Client: My target is a PqqD family protein from Chamaesiphon, possibly just one domain of it. The site is a largely acidic stretch spanning two helices and the loop between them, and the binder is a nanobody, numbered sequentially.

Target sequence: MLILTQKVAVKKDILVQDMGGELVLLNLASEEYFGLDDIGNVMWSCLKESDSLQSAYDRLLERFDVSPEVLKQDFLNLVAQFVEHDLVEVTNP

Starting nanobody: EVQLVESGGGVVQPGGSLRLSCVASRIDFDKAVMAWYRQTPGNQRDWLATIGVKKPPRYADSVKGRFTVSRDNAKNTVYLQMNSLRPEDTALYYCRDLRNDYWGQGTLVTVSS

Consultant: The nanobody's CDR2 lies along target residues E62 to D65, CDR3 reaches the target's D58, L61, P68 and E69, and framework residues add further contacts. All structures and binding effects here are predictions and may be mistaken.

Client: What do the replacements V53K and R58L, both in CDR2, do?

Consultant: The variant scores below the start. Binder V53 makes a backbone hydrogen bond to target E62, while R58 packs against target R63 to D65 and forms a salt bridge with D65. Leucine cannot form that bridge, but with no reliable pose for the variant, neither replacement can be singled out.

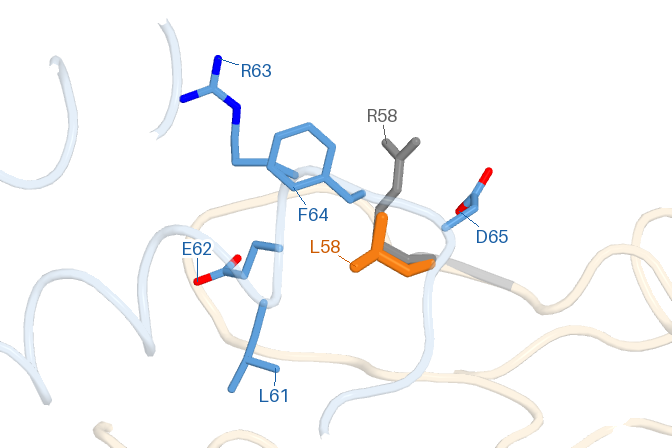
R58L laid onto the earlier pose near target L61 to D65, with the old side chain gray, the new one orange and target residues blue. These views use one predicted model apiece and draw its polar contacts as dashes; the text follows the consensus of the predictions, so the two can differ.

Client: And K55R with Y59R, also in CDR2?

Consultant: Predicted affinity increases, making this the running best. Binder position 55 still touches target E62 and R63, both positions keep their backbone hydrogen bonds, to E62 and D65 respectively, and binder K64 now packs against D65. Extra positive charge may suit this acidic surface, though the contacts change little.

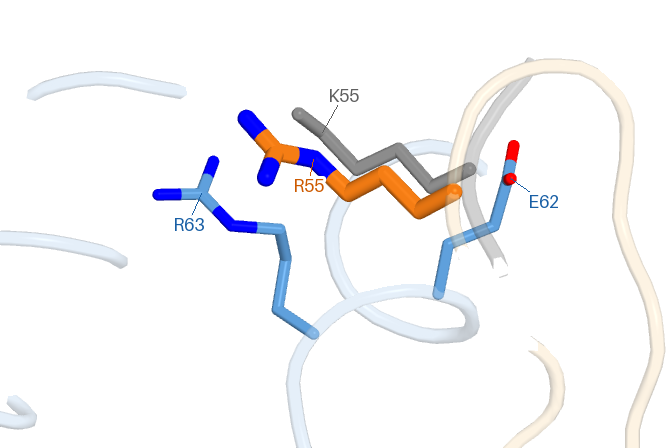
K55R beside target E62 and R63.

Client: What about R55N and R59S at those same positions?

Consultant: Computed binding goes down sharply, and the pose is uncertain. Short, neutral side chains could still allow both backbone bonds, so the arginines' reach or charge probably contributes something.

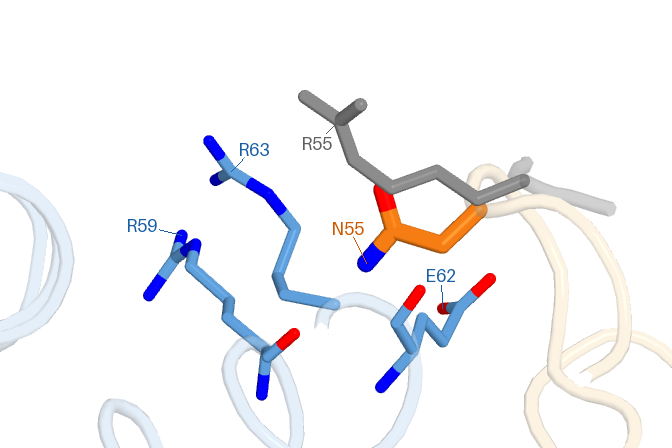
R55N laid onto the earlier pose near target R59, E62 and R63.

Client: How does V53F in CDR2 fare with L98I in CDR3?

Consultant: It scores above the running best and takes its place. Binder F53 retains the backbone bond to target E62, and I98, like the leucine, rests on the nonpolar target residues L61 and P68. Binder R99 gains contact with target Q54, while binder K54 comes near the like-charged target R59. These shifts don't clearly explain the gain.

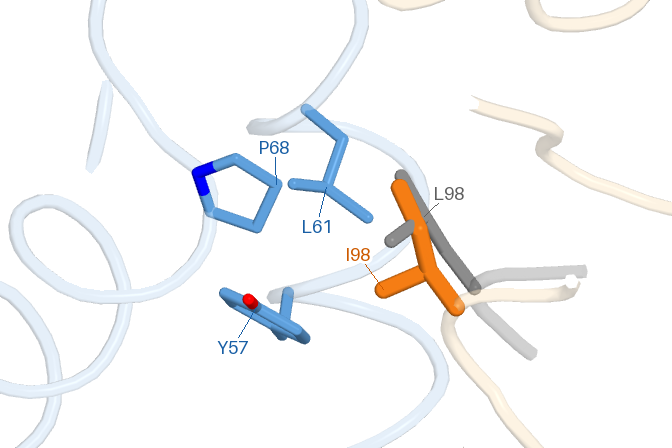
L98I with target Y57, L61 and P68.

Client: Suppose we make R55Y, plus R99Y in CDR3?

Consultant: Predicted binding is reduced. Binder Y55 keeps the arginine's contacts and replaces its like-charge encounter with target R63 by a hydrogen bond. However, Y99 trades contact with target Q54 and a salt bridge to target D58 for packing on D58 and L61. Binder V33 also loses target L61, and binder Y37 loses target P68. The losses may outweigh the new bond.

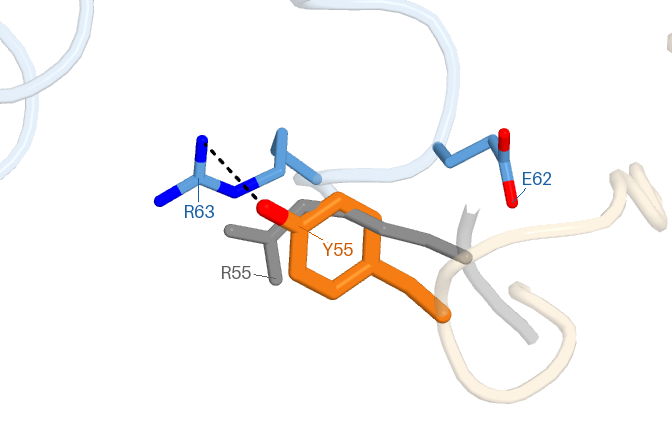
R55Y beside target E62 and R63.

Client: What happens with T50K and R59L in CDR2?

Consultant: The pair scores far below the running best, with no dependable pose. Binder T50 sits against target L61, where a long, charged lysine may fit badly. Leucine also removes the binder's positive charge at 59, whose backbone bonds to target D65.

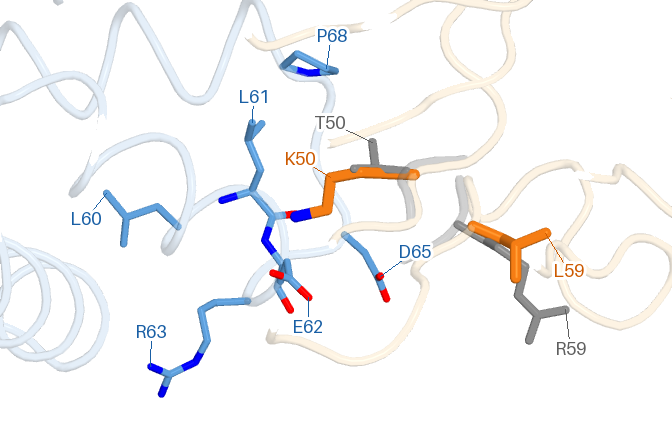
T50K and R59L laid onto the earlier pose near target L61, E62, D65 and P68.

Client: And R58H alone?

Consultant: Predicted affinity decreases steeply, and no pose is convincing. Binder R58 now stretches along target E62 to D65, pairing with the aspartate. Histidine is shorter and mostly neutral, so it probably matches neither the packing nor the salt bridge.

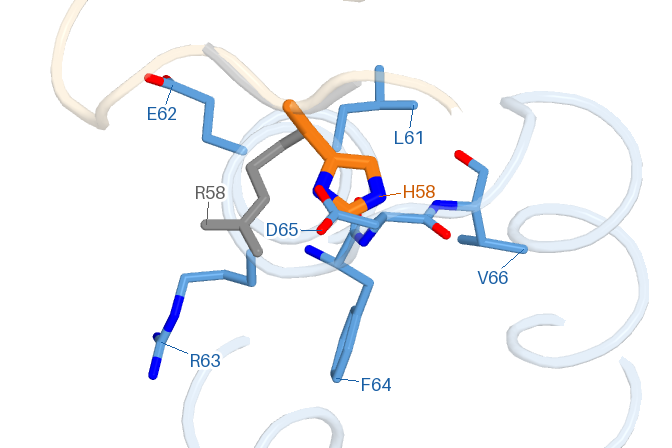
R58H laid onto the earlier pose near target L61 to V66.

Client: What does R55I do by itself?

Consultant: It is predicted to impair binding severely, leaving the pose unresolved. Binder R55 lies against the charged target residues E62 and R63. A branched, wholly nonpolar side chain may suit them poorly, whereas lysine, arginine and tyrosine are long with polar tips.

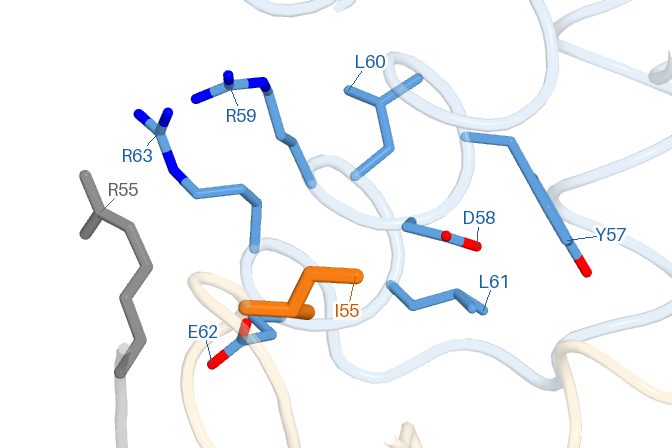
R55I laid onto the earlier pose near target Y57 to R63.

Client: How about T50S with R99K?

Consultant: Computed binding goes down a long way, and the nanobody docks differently. Binder position 50 leaves target L61 and only grazes L28, while position 99 leaves target Q54 and D58 for A29. Both replacements look conservative, yet together they fail to preserve the arrangement.

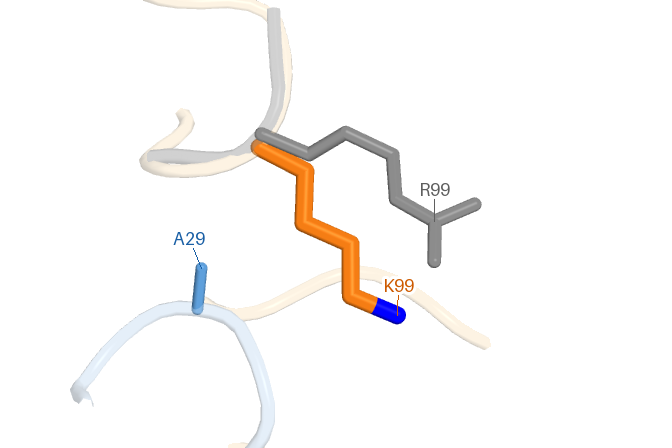
R99K near target A29, with the old binder laid onto the new pose.

Client: And R58Q with R96E in CDR3?

Consultant: Predicted binding is greatly reduced, with no trustworthy pose. The two binder arginines form salt bridges with target D65 and E69, respectively. Glutamine drops one charge and glutamate reverses the other, probably repelling E69.

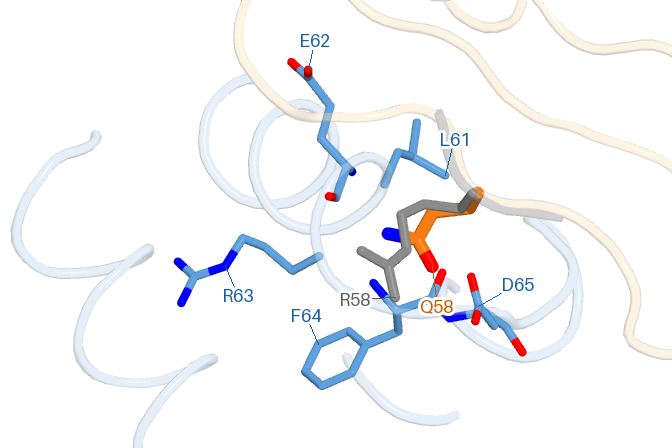
R58Q laid onto the earlier pose near target L61 to D65.

Client: What comes of R55H with R58N?

Consultant: This variant scores well below the running best and has no settled pose. Both binder side chains become shorter and largely uncharged, which plausibly weakens their hold on target E62 to D65.

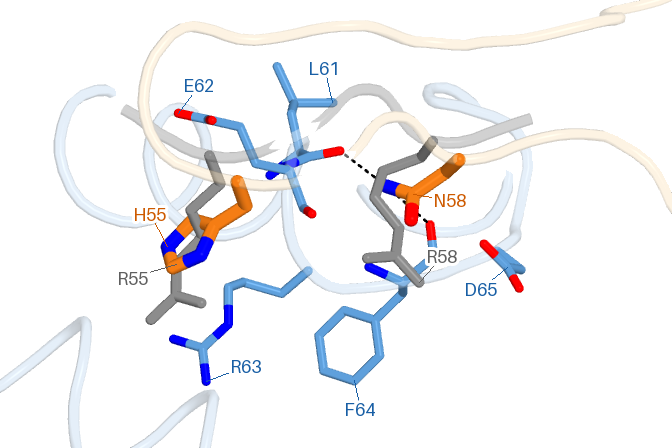
R58N and R55H with target L61 to D65.

Client: What about K54R in CDR2?

Consultant: Predicted binding is improved, and this becomes the running best. Binder K54 has a backbone bond to target E62 and sits near the positive target R59. Arginine keeps both features, packs against both residues and adds a salt bridge to E62. Its broad, flat charged group apparently engages the glutamate well enough to offset the neighboring like charge.

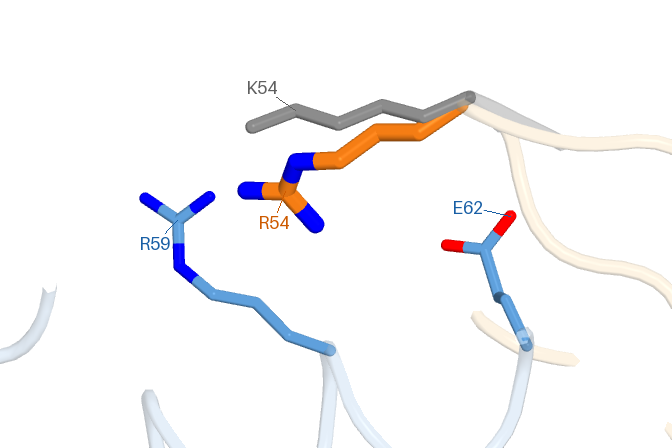
K54R with target R59 and E62.

Client: How does G52L with R59L, both in CDR2, turn out?

Consultant: Predicted affinity decreases greatly, and the pose is undetermined. Binder G52 just brushes target E62, next to the residues that make backbone bonds to it, so leucine may crowd the loop. The binder also loses its charge at 59, near target D65, and the two effects can't be separated.

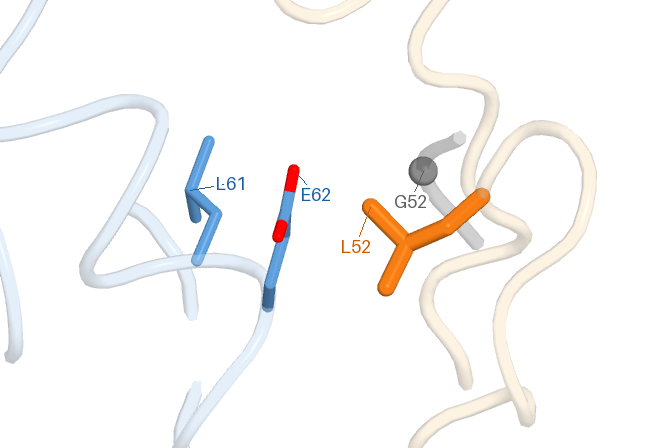
G52L near target L61 and E62.

Client: And V33E in CDR1?

Consultant: Computed binding goes down heavily, without a credible pose. Binder V33 makes a nonpolar contact with target L61. Glutamate would put a negative charge against that leucine and near the target's acidic D58 and E62, probably a double mismatch.

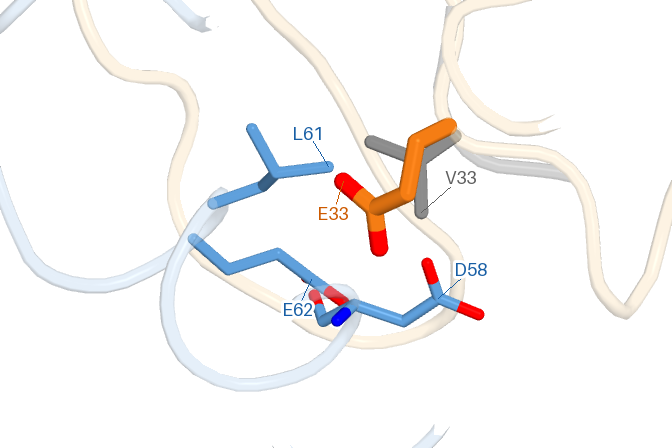
V33E laid onto the earlier pose near target D58, L61 and E62.

Client: What if R55Y is paired with R58S?

Consultant: The pair is predicted to impair binding substantially. Binder Y55 keeps its backbone bond to target E62 and its packing on E62 and R63, but S58 touches only target D65, with no salt bridge. Binder Y37 and T50 lose target P68 and L61, respectively, although binder R99 gains packing on target D58. The much smaller footprint at 58 is a likely contributor.

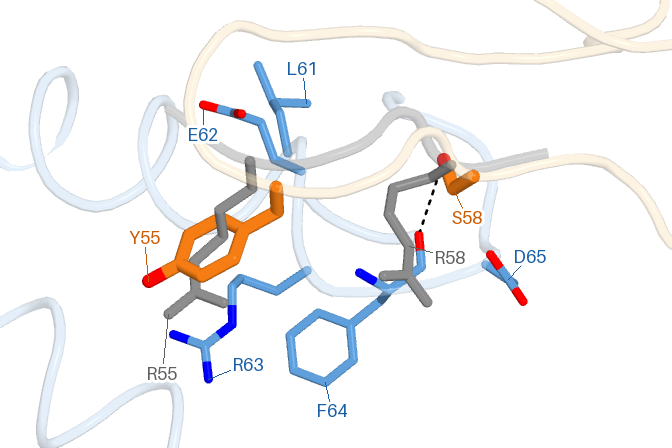
R58S and R55Y with target L61 to D65.

Client: What does R58K do?

Consultant: It scores below the running best. The binder's lysine still lies along target E62 to D65, but the salt bridge to D65 disappears. A like-charge approach between binder D61 and target D65 also goes, without rescuing the variant. This suggests that arginine's shape matters as well as its charge.

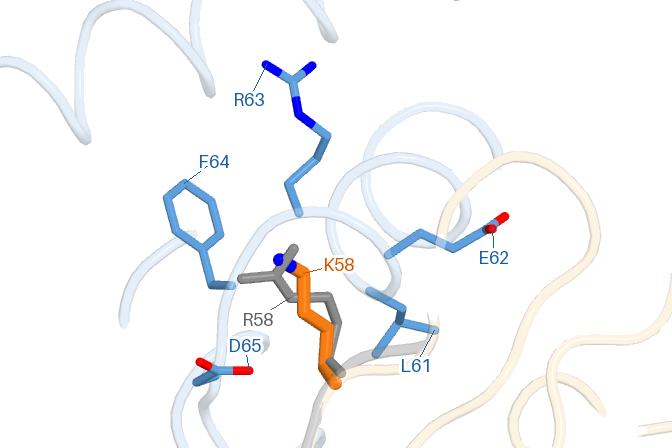
R58K with target L61 to D65.

Client: And G52D with R96G?

Consultant: Predicted binding is sharply reduced, and no clear pose emerges. Aspartate at binder position 52 would bring negative charge close to target E62, while glycine at 96 removes the salt bridge to target E69. Either could be responsible.

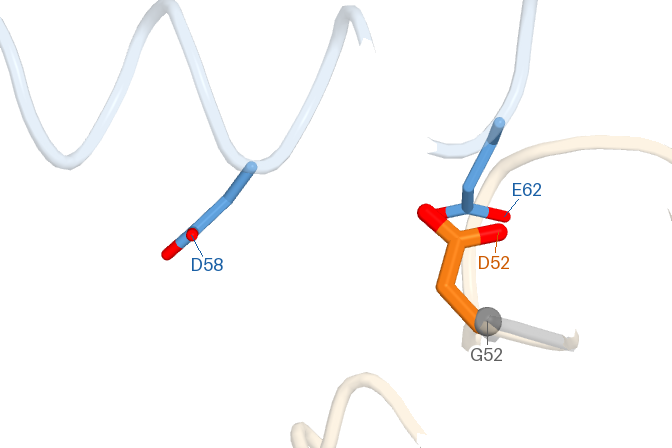
G52D laid onto the earlier pose near target D58 and E62.

Client: How does R99K fare alone?

Consultant: It scores far below the running best, with no reliable pose. Binder R99 touches target Q54 and pairs with target D58, and lysine may lack the reach or geometry to do so. That bridge can't be the whole explanation, since the variant containing R99Y keeps a pose without it.

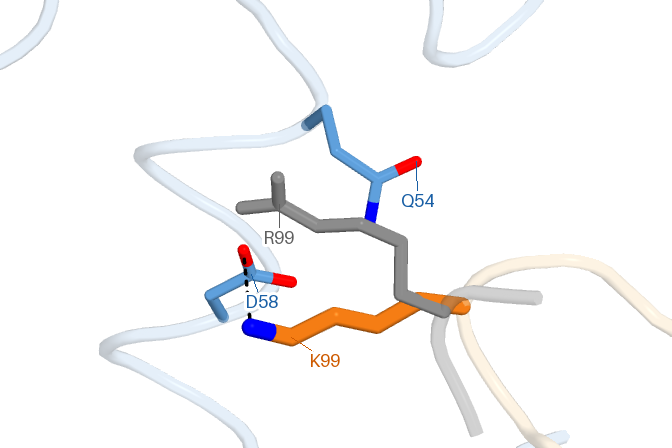
R99K with target Q54 and D58.

Client: What about R58E with R99D?

Consultant: Predicted affinity decreases drastically, and the pose is again uncertain. The binder arginines that pair with target D65 and D58 both become acids, probably turning attraction into repulsion.

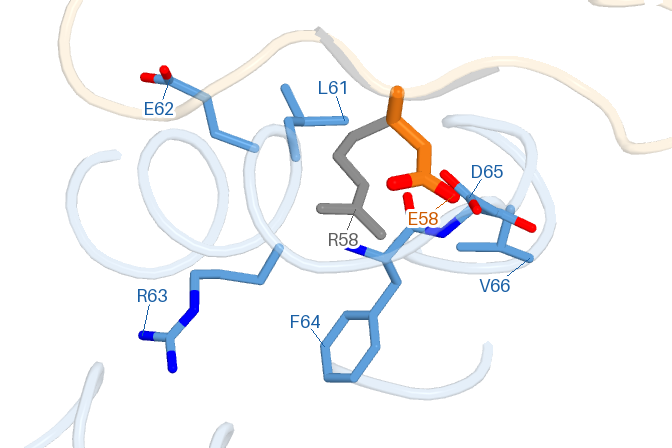
R58E laid onto the earlier pose near target L61 to V66.

Client: Which design is best overall?

Consultant: The one carrying V53F, K54R, K55R, Y59R and L98I. It scores far above the start, though its predicted interface is only moderately confident.

Final sequence: EVQLVESGGGVVQPGGSLRLSCVASRIDFDKAVMAWYRQTPGNQRDWLATIGFRRPPRRADSVKGRFTVSRDNAKNTVYLQMNSLRPEDTALYYCRDIRNDYWGQGTLVTVSS

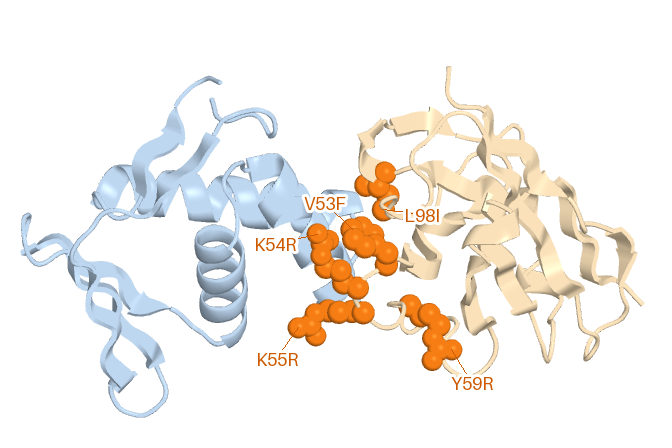
The whole final complex, with the target pale blue, the binder pale orange and side chains that differ from the start as orange spheres.

Client: So what does this target want from a binder?

Consultant: The predictions favor arginines facing its acidic residues: binder R54 to target E62, R58 to D65, R96 to E69 and R99 to D58. At 54, 58 and 99, single replacements show arginine scoring above lysine. Binder positions 53 to 55 and 59 make backbone bonds to target E62 and D65. Position 55 seems to suit a long side chain with a polar tip, while support for arginine at 59, F53 and I98 comes only from paired replacements.

They also favor uncharged packing around target L61 and P68, supplied by binder V33, T50 and I98. In the binder's framework, Y37 meets target P68 and E69, W47 covers D65 to P68, and K64 pairs with D65, though none of the three is varied here.

The predictions argue against adding acids at this interface, putting charge beside target L61, placing isoleucine at binder position 55 or shortening the arginines that form salt bridges. More tentatively, they favor leaving binder G52 as glycine.